# Reviewing substitutions in a minibinder against GrpE

The surface this binder covers on GrpE, a nucleotide exchange factor from Bacillaceae, is long and mostly helical. It combines leucine, methionine and tryptophan side chains with charged and polar neighbors. The 90-residue binder lays two helices along it.

Target sequence: MNWKFWEKEKEHPLNADMNQLKQQSEQMQEQIANIENQVQKLTRLQYKTGKNTEEQLNTLSETMERTKQASGESDKEIIPQLIRQIDDMDMVSAQLKNDPNWQALIQKWSERLLHTLADLGVKESIHHGDMFDPKRTEAIEAVLPPEPQARPYQIVHIHQRGFYDKDGTIIRKAQVTTVKEDAENG

Starting binder: MEEEESSSDEALLRFLKQSMQQILRIMIQVLLRQIIEYKQNNSDDDDDDDSEEFEEFLEKLGEKLEFIKEFERQPGILVRSFRRRRRRRR

A model of the two together, with the target as the first chain:
């Protein structure tokens, strides 16, 4: 195998991906700077007149709509898109145990998206260490206690997050691993 | 082995690139939805309610803009991190 050819191929795909990411970031930076300037105008104009505020909101709306169309915006619903993105990041984060800086970065992104979901009225239904609740969760696996203090039916791993809306309606049940019932005592 | 790690690095970079693009698109939609909902809820405004709701609206909008701005700096961080990974493997 020609080592020069091998090195060129490995570097070319990685360099091309980084250059494309840089170009896309630069285009988006200009759009976001414009949006920020318009929000700053709104902040300086608040409480002056309702009509001036309405005009600036309309201008911001138009700018945002153009930015959305320029980015190749999908008409898909925002909440399913946020949840899917979080699921994808959870999957990759689980594979990065040996790369703690990358894992922490992806987890930080997930936290910000979860905060965004909360602003939209969508909250996580269950967390690690909670007791199993069949209304909110689906147990797909049961294990022996990983720690002496782990209790039967305690959630020890979340494979897929669950969510509910402002009204308490379950959007999606969490998929979890629980601690086994004390069957050996039976 | 080294080919598997290099392929794994390329897959991670491709995922991060796609995720950055998708998150930015989603956050733009979230900002637009917030603006539209504010306009709809405040079209027949009382002055007292307007000031508190407007301040809360601007605060939430600003938080999401700050996330987007921090996120934009990620390409430079990614480049430096990949260079460190390659050096450590030597």
């Amino acid at each position: 195998m020609n080592w020069k050819f091998w090195e060129k191929e490995k570097e070319h795909p990685l360099n091309a991906d980084m250059n494309q990411l840089k170009q896309q970031s630069e285009q988006m930076q200009e759009q976001i700077a414009n949006i920020e300037n318009q929000v700053q105008k709104l902040t300086r104009l608040q409480y002056k007149t309702g009509k001036n505020t309405e005009e600036q909101l309309n201008t911001l709306s138009e700018t945002m709509e153009r930015t959305k169309q320029a980015s190749g915006e999908s008409d898909k619903e925002i909440i399913p898109q946020l949840i899917r993105q979080i699921d994808d990041m959870d999957m990759v984060s689980a594979q990065l145990k040996n790369d703690p800086n990358w894992q922490a970065l992806i987890q930080k992104w997930s936290e910000r998206l979860l905060h965004t979901l909360a602003d939209l009225g969508v909250k996580e239904s269950i967390h690690h260490g909670d007791m199993f609740d069949p209304k909110r969760t689906e147990a797909i696996e049961a294990v022996l206690p990983p720690e002496p203090q782990a209790r039967p039916y305690q959630i020890v791993h979340i494979h897929q997050r669950g969510f509910y809306d402002k009204d308490g309606t379950i959007i999606r049940k969490a998929q979890v691993t629980t601690v086994k019932e004390d069957a050996e005592n039976g | 082995m080294e080919e598997e790690e290099s392929s794994s690095d390329e897959a991670l970079l491709r995922f991060l690139k796609q995720s950055m693009q998708q998150i930015l698109r989603i956050m733009i939609q979230v900002l637009l939805r917030q603006i539209i909902e504010y306009k709809q809820n405040n079209s027949d405004d009382d002055d007292d309610d307007d000031s508190e709701e407007f301040e809360e609206f601007l605060e939430k909008l600003g938080e999401k803009l700050e996330f987007i701005k921090e996120f934009e700096r990620q390409p430079g961080i990614l480049v430096r991190s990949f260079r460190r990974r390659r050096r450590r493997r030597r």

All structures and outcomes here are computed, and none has experimental confirmation. Each variant is built on the current lead, initially the starting binder, and compared with it. Substitutions are always in the binder, and the residues they contact belong to the target.

## F15→L and R86→K

This pair seems to leave predicted affinity intact, and the current lead stays. On the first helix, L15 keeps the phenylalanine's contacts with target D88 and V92 and trades M89 for M91, suggesting that a smaller hydrophobic group can serve here. On the second helix, K86 gives up only a glancing contact with target L14.

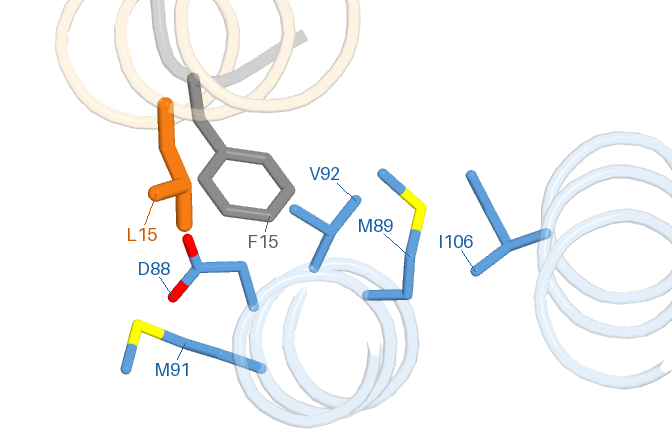
F15→L beside target D88, M89, M91 and V92, with the old side chain gray, the new one orange and target residues blue. Dashes in these pictures mark polar contacts in a single prediction; the description keeps to bonds found in a majority of the models.

## K17→R, R25→F, F57→M and V79→I

Predicted binding after these substitutions is sharply reduced, so none is kept. In the current lead, K17 hydrogen-bonds to target Q20, R25 lies against S71, F57 against L57 and V79 against M18. The variant cannot be placed reliably on the target, leaving no new contacts to explain the loss.

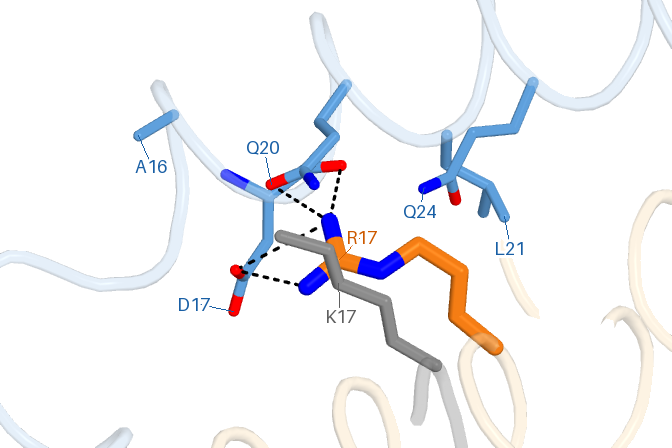
K17→R with target D17, Q20, L21 and Q24.

## E72→H and V79→I

Adding these second-helix substitutions should make binding no different, and the current lead stands. Like the glutamate, H72 hydrogen-bonds to target S25 and touches Q29 and I32, but its ring also reaches M28. I79 keeps target M18 and adds K22. The extra contacts bring no predicted gain, though V79→I now looks unlikely to explain the previous loss alone.

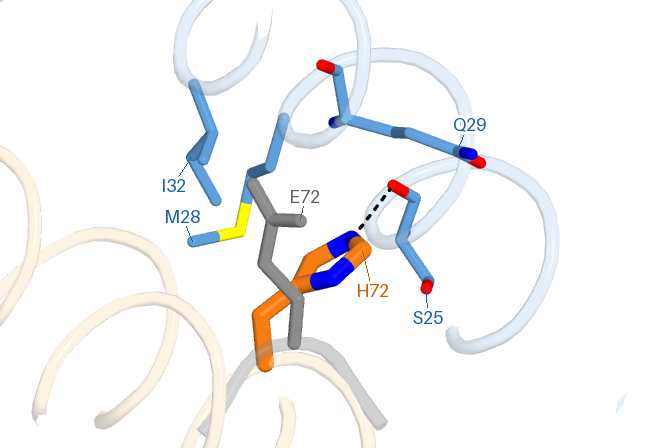
E72→H with target S25, M28, Q29 and I32.

## E3→L and L65→F

These substitutions seem to preserve predicted affinity and are not adopted. Near the binder's N-terminus, L3 finds target W3, where the glutamate had no lasting partner. On the second helix, F65 keeps target E36 and exchanges V39 for I32 and I35. This hydrophobic stretch apparently accommodates either side chain.

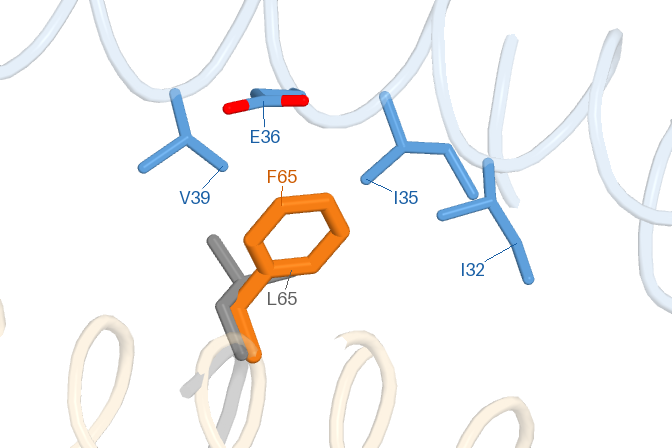
L65→F with target I32, I35, E36 and V39.

## S6→F, E10→K, E55→R and R88→K

Modelled binding after this set is about unchanged, as is the choice of lead. Positions 6 and 88 make no stable contact before or after. E10 grazes target P13, K10 also brushes L14 and D17, and R55 just reaches Q46. Even the charge reversals probably matter little because they sit at the fringe.

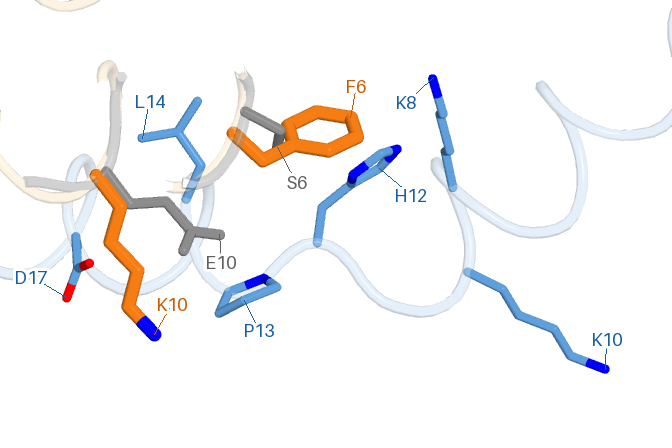
S6→F and E10→K near target P13, L14 and D17.

## F15→Y, L32→M, E55→Q and I68→L

Adding this group should leave binding much the same, and it is not carried forward. The binder shifts: Y15 keeps target V92 but leaves D88 and M89 for F5 and W6. M32 keeps target M64 and swaps S61 and E65 for T67. Q55 gains a hydrogen bond to target Q46, while L68 meets I32 as the isoleucine did. The largely conservative chemistry may explain the tolerance.

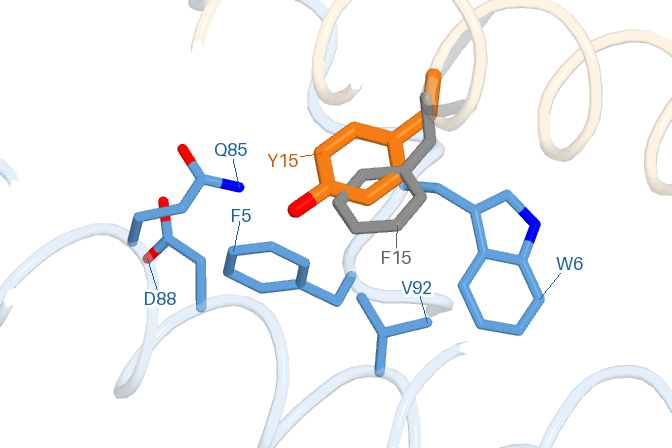
F15→Y with target F5, W6, D88 and V92, the old binder laid onto the new pose.

## V30→I and L32→D

This first-helix pair seems to make little difference to predicted affinity, so the current lead remains. I30 keeps target L120 and trades T116 for I78. D32 loses target S61 and E65, stays beside M64 and forms a salt bridge with K68. That pairing may offset the loss of a hydrophobic side chain.

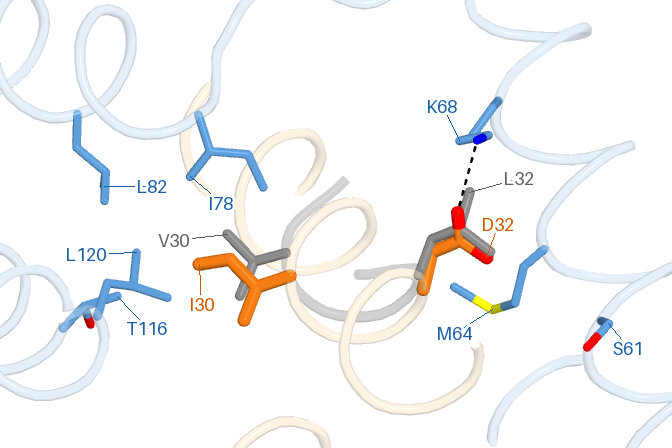
V30→I and L32→D with target M64, K68, I78, T116 and L120.

## Q29→K, V30→F, E70→A and E72→K

Predicted binding after these changes is greatly reduced, and all are dropped. K29 leaves target K68 for a salt bridge with E73 and hydrogen bonds to Q81 and the backbone of S74 and K76. F30 adds target D119 to the valine's contacts. Meanwhile, A70 loses the salt bridge to target R112, and K72 loses the hydrogen bond to S25. Those losses or the bulk of F30 could be responsible, but the variant does not separate them.

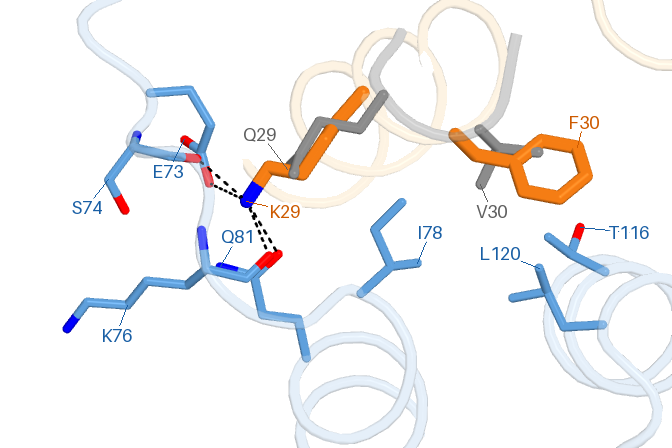
Q29→K and V30→F with target E73, S74, K76, Q81, T116 and L120.

## L16→Y and L58→H

Adding this pair should make binding tighter, and the variant becomes the current lead. On the first helix, L16 lay against target W102, I106 and W109, whereas Y16 touches L21 and hydrogen-bonds to W109. On the second, H58 keeps the leucine's contact with target L42 and adds a hydrogen bond to the backbone of V39.

Both rings offer a surface for packing together with a polar group, which plausibly suits these sites. The binder also shifts, bringing its L12 and F15 against target I106, so neither substitution can take sole credit.

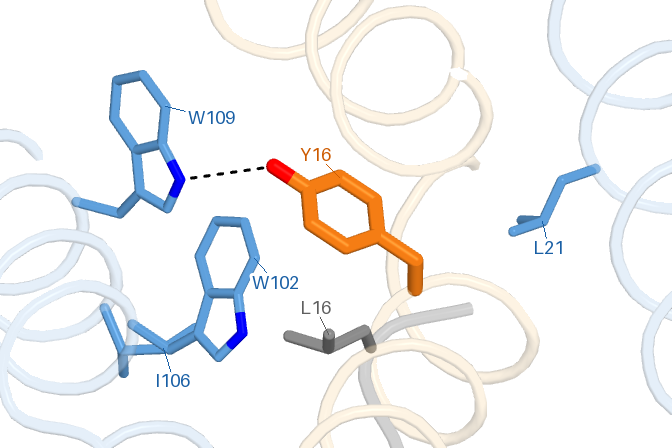
L16→Y with target L21, W102, I106 and W109.

## K17→I, S19→A, S43→E and L78→F

This set seems to diminish predicted affinity severely and is discarded. In the current lead, K17 forms a salt bridge with target D17, L78 rests against W102, and S19 and the loop residue S43 make only faint contacts. Removing the charge or crowding the tryptophan might hurt, but the variant has no dependable pose in which to check.

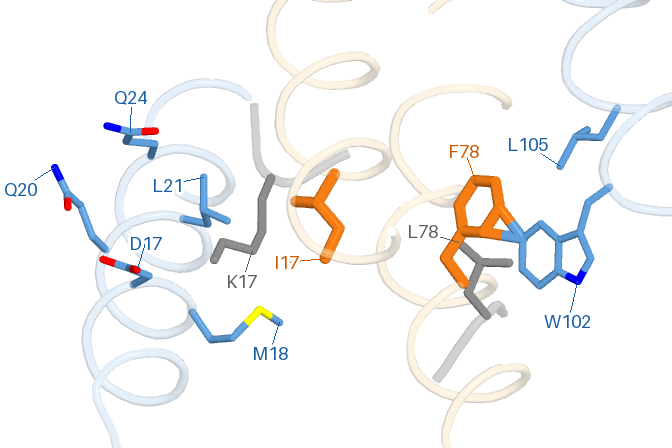
K17→I and L78→F with target D17, Q20, L21, W102 and L105.

## K17→R and I35→Q

Modelled binding after this pair is much reduced, and the current lead holds. R17 hydrogen-bonds to target Q24 but lacks the lysine's salt bridge to D17. I35 sat against target L42 and L60, while Q35 meets L42 and L57 and hydrogen-bonds to Q46. The binder moves, and its L12 and F15 lose target I106. A polar amide among leucines is a plausible cause, though it is not tested alone.

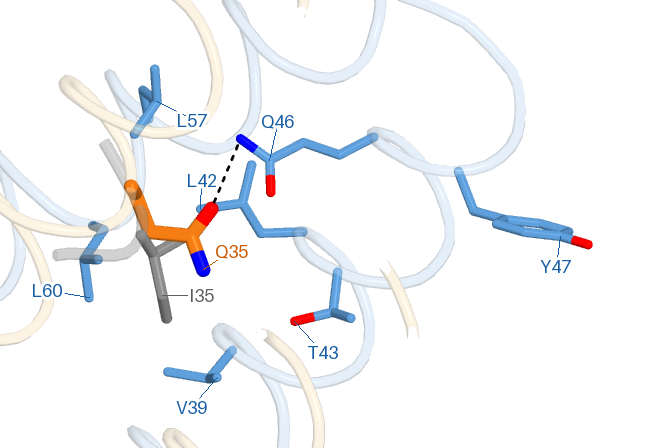
I35→Q with target L42, Q46, L57 and L60.

## Y38→I and D48→E

Adding these substitutions should make binding far weaker, so neither is retained. Y38, on the first helix, rests against target Y47 in the current lead, while D48 has no persistent partner. Loss of the aromatic ring is the likelier cause, but with no trustworthy pose for the variant this remains a guess.

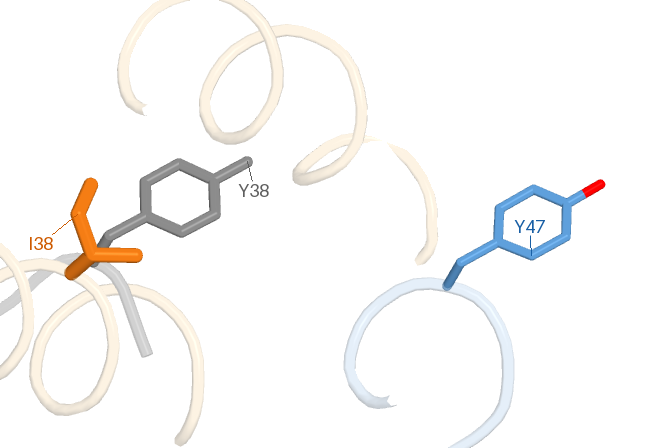
Y38→I beside target Y47.

## K17→R and E70→D

This pair seems to leave predicted affinity intact and is not adopted. Here R17 preserves the salt bridge to target D17, so arginine alone probably does not explain the earlier losses. The shorter D70 stays against target W109 but loses the salt bridges to K108 and R112, which therefore appear dispensable in this setting.

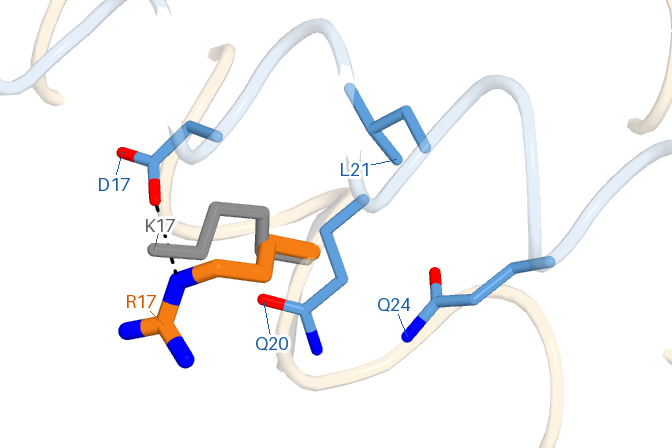
K17→R with target D17, Q20, L21 and Q24.

## R14→K, I36→R, N42→K and E72→H

Predicted binding after this set is improved, and the variant becomes the current lead. K14 gives up a faint contact with target Q95, R36 loses the isoleucine's contacts with L57 and L60, and the loop residue K42 just reaches G50. H72 keeps a hydrogen bond to target S25 and contact with I32, and adds M28.

The binder shifts again: its D9 moves away from the like-charged target D99, and Y16 loses its hydrogen bond to W109. Since E72→H brought no gain alongside V79→I, the benefit may depend on the combination or the new pose.

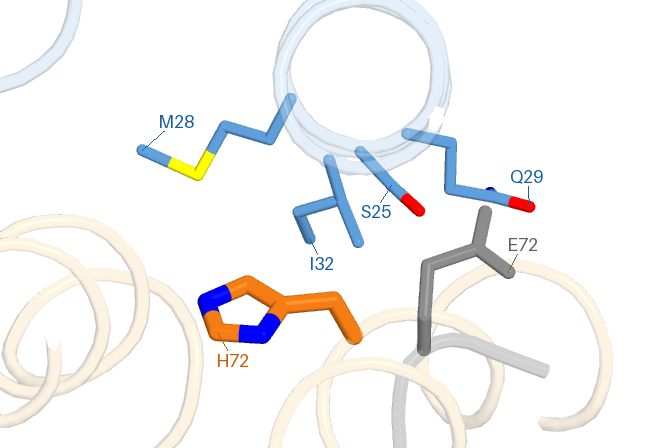
E72→H with target S25, M28, Q29 and I32.

## L12→R and E70→Y

Adding this pair should weaken binding greatly, and it is set aside. L12 sat among target L96, W102 and I106, whereas R12 loses I106 and forms a salt bridge with D99. Y70 exchanges the salt bridge to target K108 and contact with W109 for contact with L105. A charge in the hydrophobic cluster is a likely cost, although removing the acid at position 70 may contribute.

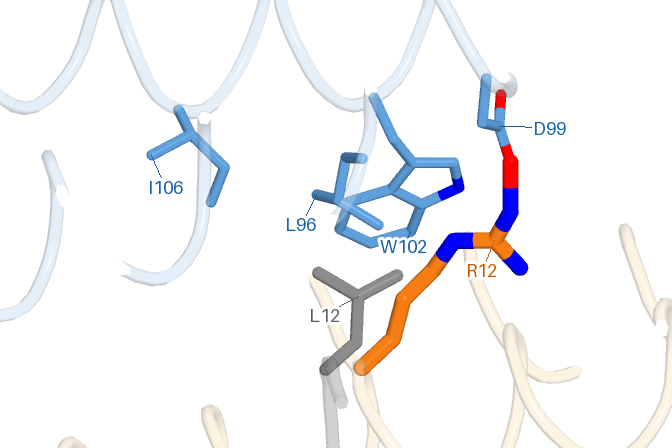
L12→R with target L96, D99, W102 and I106.

## Q21→T and F54→E

These substitutions seem to leave predicted affinity about level, and the current lead stays. T21 keeps target M28 and S71 and adds a hydrogen bond to Q24. F54 covered target L42, Q46 and T53, but E54 only skims Q46. A new salt bridge between binder K60 and target D119 may help offset that loss.

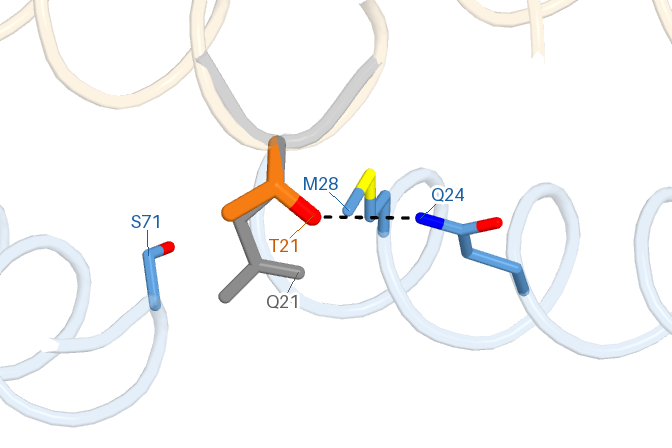
Q21→T with target Q24, M28 and S71.

## The resulting design

The best design carries R14→K, L16→Y, I36→R, N42→K, L58→H and E72→H. It is predicted to bind better than the starting binder, with a confidently modelled interface.

Final binder: MEEEESSSDEALLKFYKQSMQQILRIMIQVLLRQIREYKQNKSDDDDDDDSEEFEEFHEKLGEKLEFIKEFHRQPGILVRSFRRRRRRRR

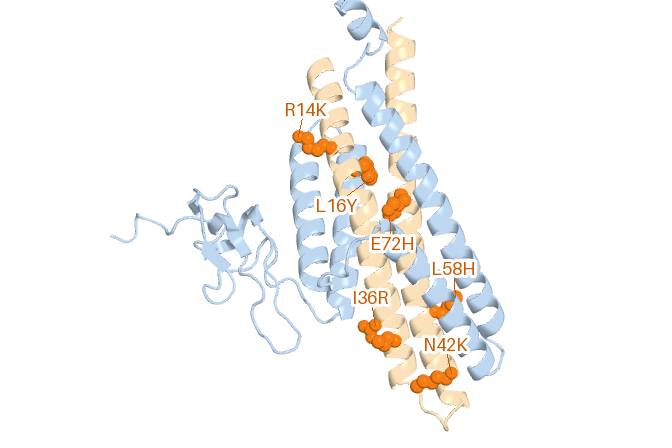
The final complex, with the target pale blue, the binder pale orange and side chains that differ from the start as orange spheres.

## What the predictions favor on GrpE

The predictions favor hydrophobic side chains along both binder helices. L12 and F15 cover the target patch formed by V92, L96, W102 and I106, I35 meets target L57 and L60, and F67 and F71 lie against target W109. The last two are untested, and leucine or tyrosine appears acceptable at position 15.

Rings with polar groups feature in both improvements, always with other changes. In the final model, Y16 contacts target L21 and W102, H58 hydrogen-bonds to T43, and H72 meets S25, M28 and I32. Lysine or arginine at binder position 17 can pair with target D17. An acid at position 70, near target K108 and R112, is the safer choice even when it forms no salt bridge.

The changes to avoid are a charge at position 12, a polar group at 35 and loss of the ring at 38, though each suspicion rests on a combined variant. Positions 32 and 54 are more forgiving. New salt bridges and hydrogen bonds also appear in variants predicted to bind far worse, so they are a poor reason to disturb the hydrophobic contacts at 12 and 35.